Target: PPOX class probable F420-dependent enzyme, from Actinomycetes.

Target sequence: MHAGGPDFVSRVPHCMMRAMSIERGAEFAEFWAERHLCTLSTVRPDGTPHVVPVGVTLDLEAGIARVITDGASWKVKHARKAGYATVCQVDGRRWSALEGPAVVREDAESVREAERRYALRYRQPRVNSNRVVIEIQVRRVTGTV

Starting binder: QFFDFADDENVDAVYARIARALQQALRDSRSGGRGGGLSALDLFEEYQDEFELMEQLAERAARSRSSSRSRRRRLSALYRELLALLFQAARQ

Backbone model:
């Protein structure tokens, strides 16, 4: 549970964080487990949107959506600056968007966890020593599923 | 290195390689598809770094006040065309 030295504010005890799980039913969970091309929307410093294709993994228990990407990308700069992001996937009439506060994690443990989750939904990512993860704390869910 | 790829000739080669693969995936899906062929999503995953490079260059050029209008249009068009192929092939 607290294997390292927990930070009580940023590392809310395990039982407290689990109270923030996403509970929307089997159809939602299945849709986010299927392989789909997603988009990430971030806000540029001038307030205009930047939208790019990404892969996404959703941790239902923690309520965290993860996007792996190269640390030098504009999406990382935008997510870090704005502290907010949205991901979306569409398959015909089914669609789902996940929105919330976003942080960029660069530590090896967070990146490896994100890569592991990515490989379960998608293919094993190519090695990229500059990879980071955008973590979105899901606060709002919209969509037909 | 990923960022050693800076000149326009290298960008065209990246575009051509990925576009050819996506066009093949689109043709395969329209003719009934083959179970062993790479899907559009497989190609997006395979070429993720290259998609990110094209994204980076197009956005950098759009932000640069010193980039020529011709260069901005060219990089934007390459990225836009690549995404169009990706999303067309992914719908199939």
């Amino acid at each position: 549970m607290h294997a390292g030295g927990p930070d009580f504010v940023s590392r809310v005890p395990h039982c407290m964080m689990r109270a923030m799980s996403i509970e929307r039913g089997a159809e939602f969970a299945e849709f986010w487990a299927e392989r789909h091309l997603c988009t990430l929307s971030t806000v540029r410093p001038d307030g205009t949107p930047h939208v790019v294709p990404v892969g996404v993994t959703l941790d239902l228990e923690a309520g965290i959506a993860r996007v792996i990407t190269d640390g030098a990308s504009w999406k990382v700069k935008h997510a870090r600056k704005a502290g907010y992001a949205t991901v979306c996937q569409v398959d015909g009439r089914r669609w789902s968007a996940l929105e919330g506060p976003a942080v960029v994690r660069e530590d090896a443990e967070s990146v490896r966890e994100a890569e592991r989750r990515y490989a379960l939904r998608y293919r094993q990512p190519r090695v990229n020593s500059n990879r980071v993860v955008i973590e979105i704390q899901v606060r709002r869910v919209t969509g037909t599923v | 290195q990923f960022f050693d790829f800076a000149d326009d000739e290298n960008v065209d080669a990246v575009y051509a390689r990925i576009a050819r693969a996506l066009q093949q995936a689109l043709r395969d899906s329209r003719s009934g598809g083959r179970g062993g062929g790479l899907s559009a999503l497989d190609l997006f995953e395979e070429y993720q770094d290259e998609f990110e490079l094209m994204e980076q260059l197009a956005e950098r050029a759009a932000r640069s006040r010193s980039s020529s209008r011709s260069r901005r249009r060219r990089l934007s068009a390459l990225y836009r065309e690549l995404l169009a192929l990706l999303f067309q092939a992914a719908r199939q």

All structures were computer-generated, and effects on binding were predicted from those modelled interfaces rather than measured.

## Variant 1: Leu38 and Leu83

The binder mutations Leu38→Ser and Leu83→Phe ranked worse than the starting design, which remained the running best. In helix 3, Leu83 had rested against the target's Pro53, and the larger phenylalanine also reached Val51 and Val52. Loop position 38 only grazed the target with either side chain, but the binder's Asp42 lost its packing against target Arg123. Broader contact at position 83 was not enough to make the pair useful.

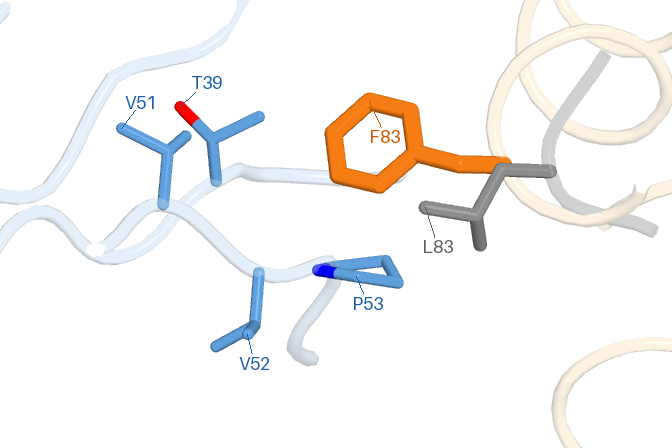
Leu83→Phe, with the old side chain in gray, the new one in orange, and target residues Thr39, Val51, Val52 and Pro53 in blue. Dashes in these pictures mark polar contacts in a single prediction; the text counts only contacts that most of the models share.

## Variant 2: Ala62

Ala62→Arg, in helix 2, came out ahead in the prediction and became the running best. Alanine had made no lasting contact, whereas arginine lay against the target's Arg44. This brought two positive charges close together, so the packing offered by the long side chain may have outweighed the repulsion.

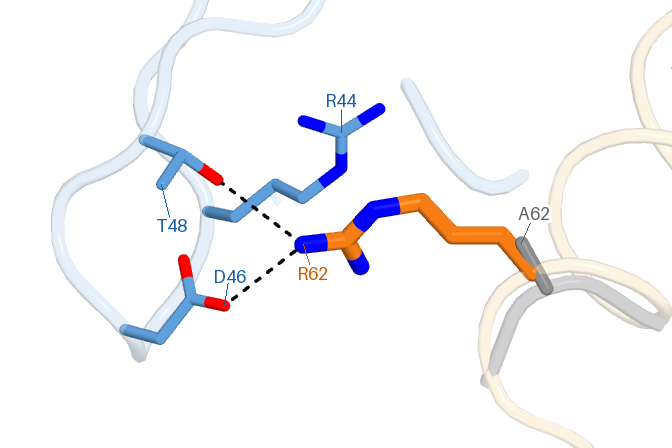
Ala62→Arg beside target residues Arg44, Asp46 and Thr48.

## Variant 3: Glu50 and Glu59

Together, Glu50→His and Glu59→Gly ranked worse and were dropped. Each removed a salt bridge from helix 2: Glu50 had paired with target Arg126, and Glu59 with target Arg44. Glycine also gave up most of the contact with the target's Trp74, as did the binder's Gln56 and Arg63. Lost charge pairing, lost packing and glycine's poor fit in a helix could all have contributed.

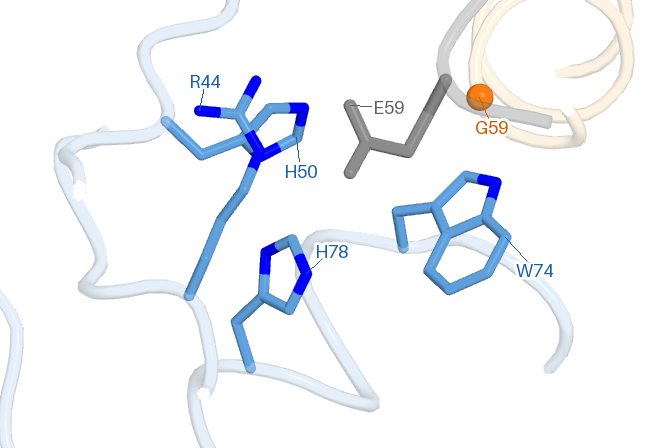
Glu59→Gly with the target's Arg44, His50, Trp74 and His78.

## Variant 4: Glu52

The single mutation Glu52→Tyr put the design far behind in the prediction. From helix 2, the glutamate had hydrogen-bonded to target Thr69 and to the backbone of Asp70. Tyrosine lost those bonds and instead lay against the target's Asp70, Ala72 and Ser73. This patch appears to suit a well-placed carboxylate much better than a bulky ring, and new contacts elsewhere did not compensate.

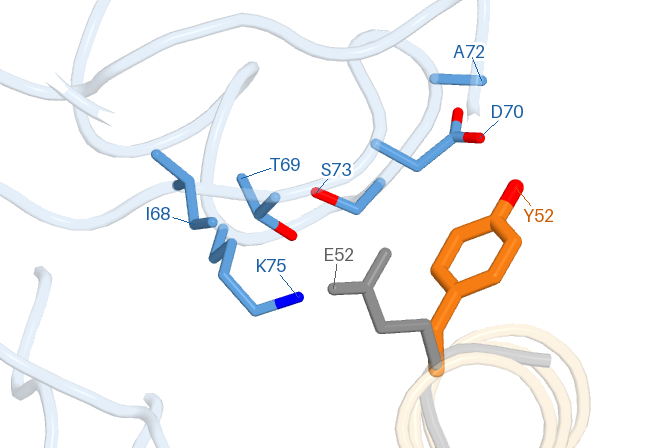
Glu52→Tyr among target residues Thr69, Asp70, Ala72, Ser73 and Lys75.

## Variant 5: Gln1 and Arg60

With Gln1→Asn and Arg60→Gln, the design ranked better, and both mutations were carried forward. Arg60 in helix 2 had only brushed the target's Trp74, while glutamine packed against it and formed a hydrogen bond. Position 1 stayed at the fringe of the interface, although the binder's nearby Phe3 gained contact with target Ala72 and Ser73. Either mutation could account for the improvement.

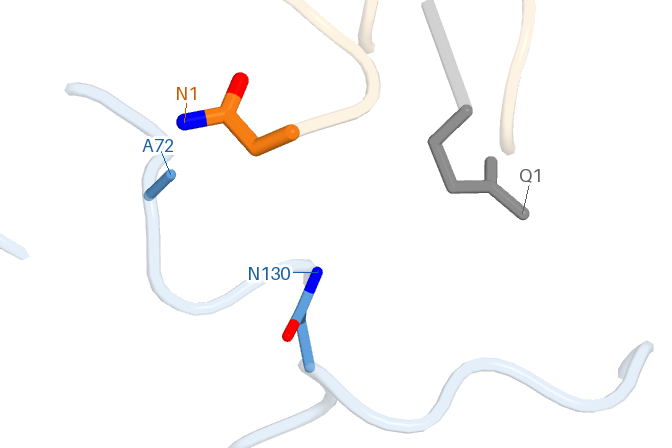
Gln1→Asn near target Ala72 and Asn130, with the old binder laid onto the new pose.

## Variant 6: Phe87

Phe87→Ile ranked far worse than the running best. The aromatic ring had extended from helix 3 to the target's Leu37 and Thr39, but isoleucine kept no consistent contact. Some polar contacts shifted too, and the binder's Gln60 lost its hydrogen bond to target Trp74. Hydrophobicity alone seems insufficient here, probably because the shorter, branched side chain lacks the ring's reach.

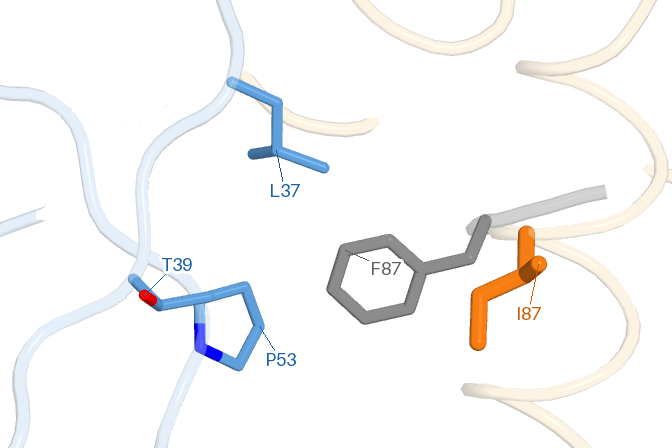
Phe87→Ile facing target residues Leu37, Thr39 and Pro53.

## Variant 7: Arg62 and Leu86

The pair Arg62→Leu and Leu86→Ile came out far behind in the prediction and was not kept. Leucine at position 62 scarcely reached target Arg44. In helix 3, Leu86 had touched both Leu37 and Pro53 of the target, and isoleucine retained only Leu37. Even moving a side chain's branch point can alter its fit, though the cost could not be assigned to one mutation.

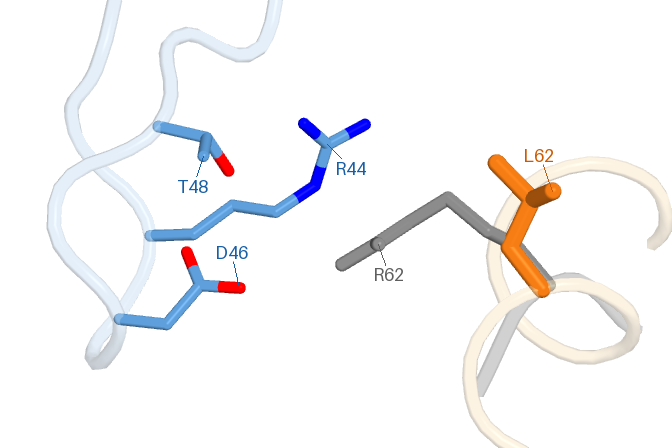
Arg62→Leu with the target's Arg44, Asp46 and Thr48.

## Variant 8: Phe44 and Glu46

Combining Phe44→Leu with Glu46→Leu, both in helix 2, gave a design that ranked far worse. Phe44 had covered the target's Leu37, Pro53 and Val54, of which leucine reached only Leu37. At position 46, simple packing against target Arg123 replaced a salt bridge to it and a backbone hydrogen bond to Arg126. Reduced cover of the hydrophobic patch is a plausible cause, but it was not tested alone.

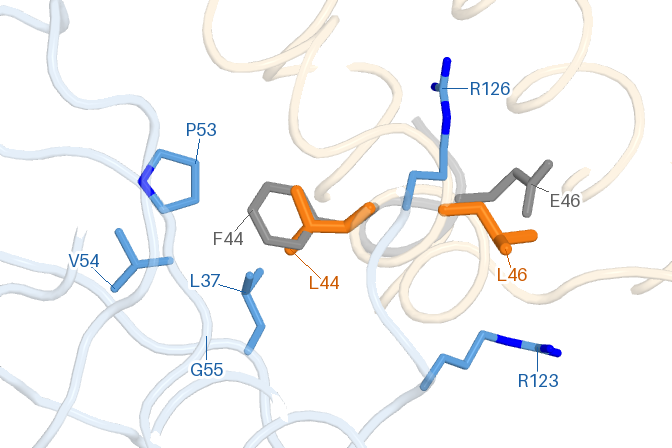
Phe44→Leu and Glu46→Leu with target residues Leu37, Pro53, Val54, Arg123 and Arg126.

## Variant 9: Gln56 and Ala90

Gln56→Asp with Ala90→His came out about level, so the running best stood. In helix 2, aspartate preserved the packing against target Ser73 and Trp74 and the hydrogen bond to the Trp74 backbone, but lost the bond to the Ala72 backbone. Histidine added packing from helix 3 onto target Leu37, while the binder's Phe3 lost its contacts. These changes may have been minor or may have cancelled out.

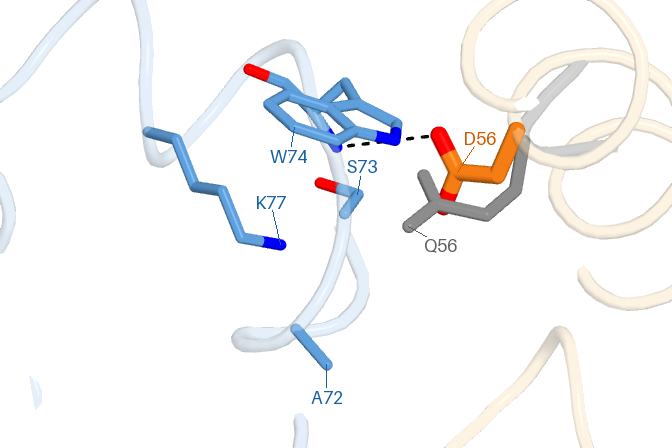
Gln56→Asp beside target Ala72, Ser73, Trp74 and Lys77.

## Variant 10: Phe3, Gln48 and Arg63

A variant carrying Phe3→Leu, Gln48→Glu and Arg63→Ser ranked worse. Position 3, in the N-terminal loop, disengaged from the target, and position 48 traded a hydrogen bond to target Tyr118 for a salt bridge to Arg131. The short serine lost Arg63's hydrogen bond to target His78 and most of its contact with Trp74. The binder's Glu52 also lost part of its hold on target Thr69 and Asp70, leaving several possible causes.

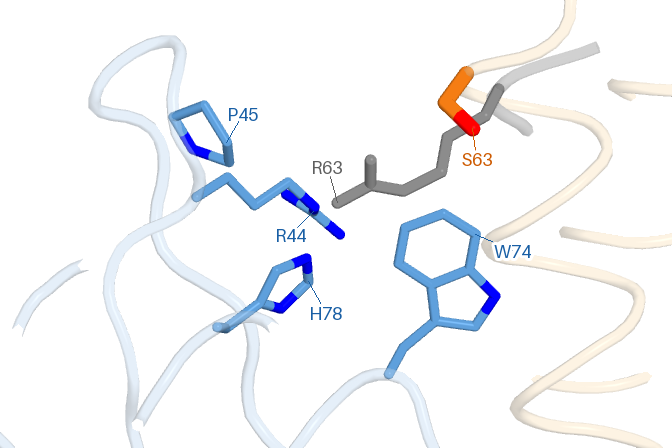
Arg63→Ser with target residues Arg44, Pro45, Trp74 and His78.

## Variant 11: Asp42 and Arg62

The ranking hardly moved with Asp42→Glu and Arg62→Met, and neither was adopted. The longer acid at position 42 lost the salt bridge to target Arg35, and methionine did not maintain arginine's contact with target Arg44. The contacts do not explain why these losses were tolerated, which casts some doubt on packing as the reason for Arg62's earlier benefit.

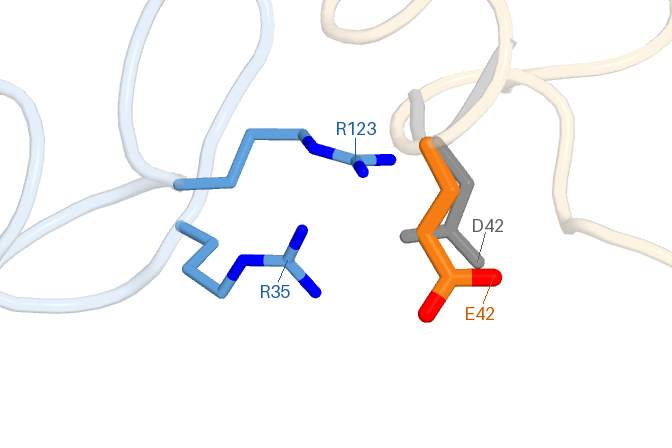
Asp42→Glu near the target's Arg35 and Arg123.

## Variant 12: Phe3, Gln60 and Arg63

Phe3→Arg, Gln60→Ile and Arg63→Trp together came out behind in the prediction. Arginine did not take over Phe3's packing against target Asp70, Ala72 and Ser73. Isoleucine could not supply Gln60's hydrogen bond to target Trp74, and the new tryptophan touched Trp74 but lacked Arg63's bond to target His78. Giving up polar contacts around Trp74 may have hurt, as may the loss at position 3.

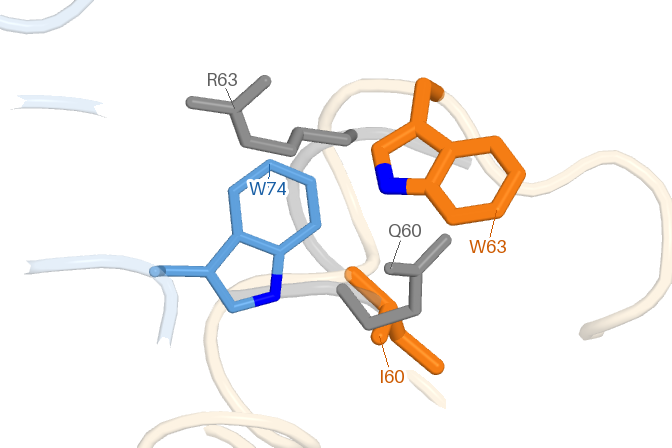
Arg63→Trp and Gln60→Ile around target Trp74, with the old binder laid onto the new pose.

## Variant 13: Leu41 and Arg62

The design ranked far worse with Leu41→Phe and Arg62→Asp. At position 41 in helix 2, phenylalanine kept contact with target His36 and Leu37 but touched Tyr122 in place of Arg35. Aspartate made no stable contact with target Arg44 despite its opposite charge, and the binder's Phe3, Glu59 and Gln60 each lost some packing. The acid may have been too short to pair, or the ring may have disturbed the helix's fit.

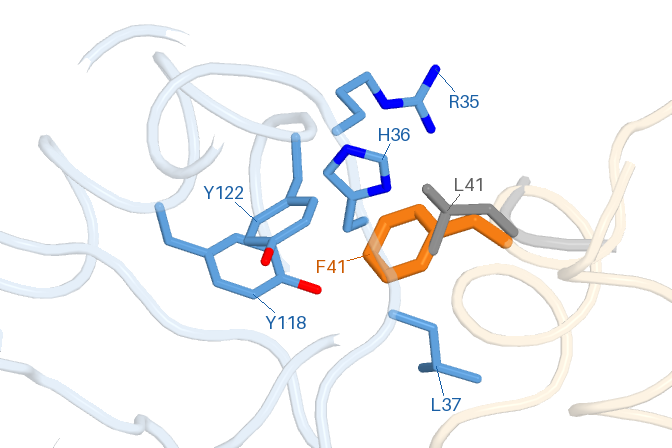
Leu41→Phe among target residues Arg35, His36, Leu37, Tyr118 and Tyr122.

## Variant 14: Gln48, Glu59 and Leu86

Gln48→Leu, Glu59→Val and Leu86→Ile left the design far behind in the prediction. The binder could not be placed reliably on the target, so its new contacts are unknown. In the running best, Gln48 hydrogen-bonded to target Tyr118, Glu59 formed a salt bridge with target Arg44, and Leu86 sat against target Leu37 and Pro53. Nonpolar side chains cannot make the first two interactions, which may be part of the explanation.

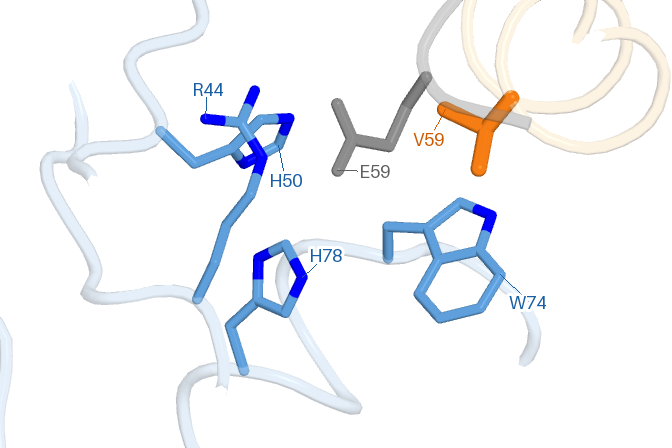
Glu59→Val with target residues Arg44, His50, Trp74 and His78.

## Variant 15: Phe3, Glu45 and Tyr79

Phe3→Leu, Glu45→Leu and Tyr79→Trp ranked better, making this the new running best. In helix 2, Leu45 kept the packing against target Tyr122 and Arg123 while giving up a salt bridge to Arg35 and a hydrogen bond to the Arg123 backbone, suggesting that those polar contacts were dispensable. In helix 3, tryptophan settled against target Pro53, which tyrosine had only skimmed. Leu3 retained contact with target Asp70 alone. Better nonpolar packing at position 45 or 79 could explain the gain, but neither was isolated.

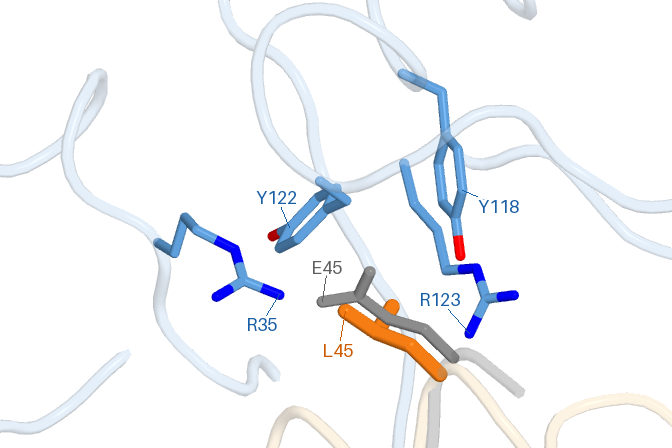
Glu45→Leu beside the target's Arg35, Tyr118, Tyr122 and Arg123.

## Variant 16: Asp49, Glu52 and Gln56

The helix 2 mutations Asp49→Glu, Glu52→Gln and Gln56→Met ranked worse. Position 49 kept its salt bridge to target Arg126. Gln52 preserved the hydrogen bonds to target Thr69 and Asp70 but, being neutral, lost the salt bridge to Lys75. Methionine packed against the target without Gln56's bonds to the backbone of target Ala72 and Trp74. The polar losses at positions 52 and 56 seem the likeliest causes.

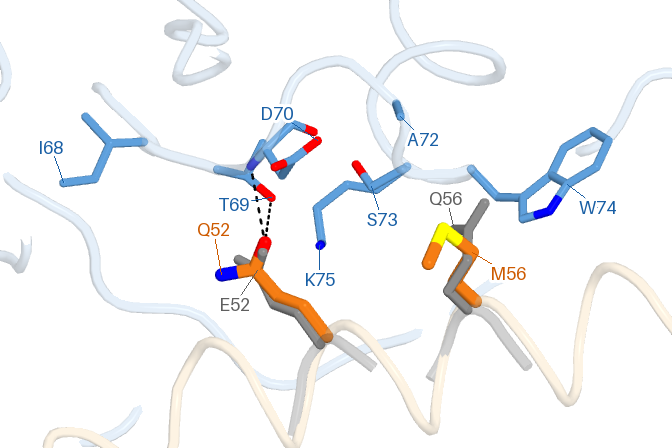
Gln56→Met and Glu52→Gln with target residues Thr69, Asp70, Ala72, Trp74 and Lys75.

## Variant 17: Gln56

On its own, Gln56→Asp ranked about the same as the running best and was not retained. As in variant 9, aspartate stayed against target Ser73 and Trp74 and bonded to the Trp74 backbone, while losing the bond to Ala72. That lost bond therefore appears to matter little, and a shorter polar side chain sufficed.

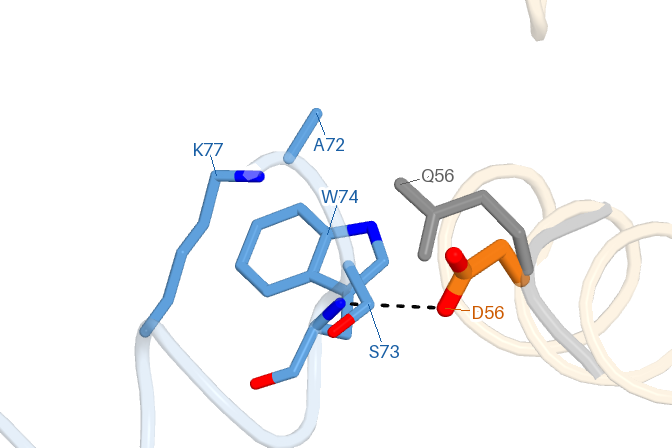
Gln56→Asp facing the target's Ala72, Ser73, Trp74 and Lys77.

## Variant 18: Glu46

The charge reversal Glu46→Lys came out roughly even, leaving the running best unchanged. Lysine only grazed target Arg123 and Arg126, losing the salt bridge to the first and the backbone hydrogen bond to the second. This tolerance suggests that Phe44→Leu was the more damaging mutation in variant 8, although leucine and lysine need not behave alike at position 46.

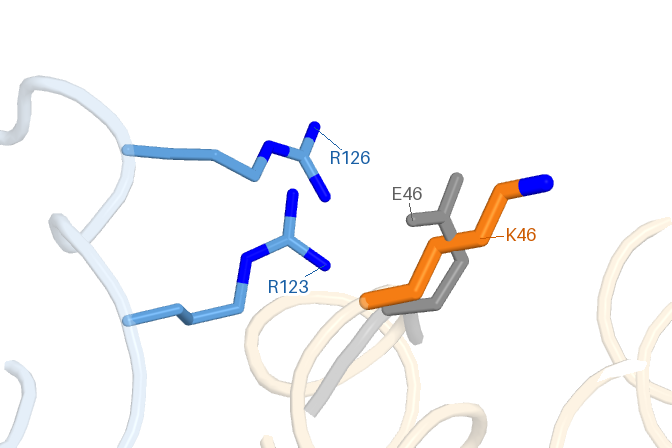
Glu46→Lys near target Arg123 and Arg126.

## Variant 19: Arg80

Arg80→Ala made no appreciable difference to the ranking and was not carried forward. Neither side chain at this helix 3 position consistently touched the target, which fits the neutral result. Elsewhere, the binder's Glu59 gained contact with target His78 without evident benefit.

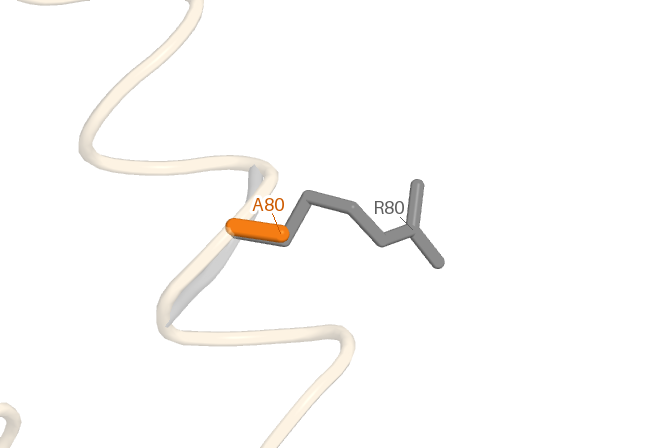
Arg80→Ala, with no target residue close enough to be drawn.

## The overall best design

Variant 15 was the overall best, ranking far better than the starting design, with a confidently predicted interface. It carried Gln1→Asn, Phe3→Leu, Glu45→Leu, Arg60→Gln, Ala62→Arg and Tyr79→Trp.

Final binder: NFLDFADDENVDAVYARIARALQQALRDSRSGGRGGGLSALDLFLEYQDEFELMEQLAEQARRSRSSSRSRRRRLSALWRELLALLFQAARQ

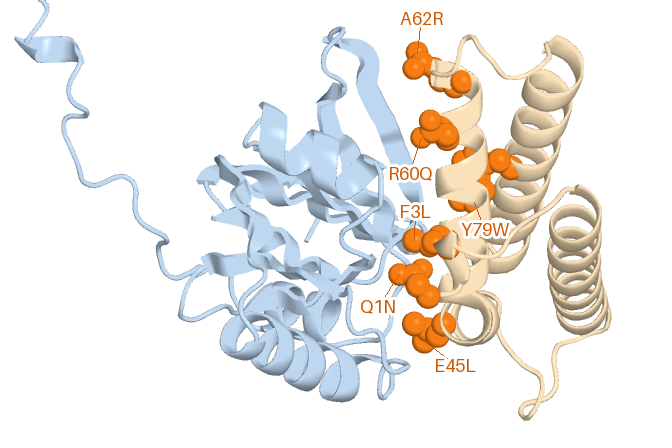
The final complex, with the target in pale blue, the binder in pale orange and the side chains that differ from the start as orange spheres.

## What the predictions favor

The predictions favor large hydrophobic side chains over the target's Leu37 and Pro53. The clearest case was binder Phe87, with support from combined mutations for Phe44, Leu86 and Trp79. Extra bulk was no general remedy, since variants with phenylalanine in place of Leu41 or Leu83 fell behind. Leucine at position 45 was compatible with the target's Tyr122 and Arg123.

Along helix 2, they favor well-placed polar groups, most clearly Glu52 against target Thr69, Asp70 and Lys75. Evidence from combined mutations also supports Glu50 and Glu59 opposite target Arg126 and Arg44, Gln48 near target Tyr118, and side chains that both pack and hydrogen-bond around target Trp74: glutamine or aspartate at 56, glutamine at 60 and arginine at 63. Arginine at 62 outranked alanine despite the like charge nearby, while binder positions 42, 46 and 80 tolerated the mutations tried.

For predicted binding, the changes to avoid are shrinking the binder's aromatic residues at 44 and 87, putting a bulky ring at 52, removing the acid at 59, and choosing mutations by charge alone.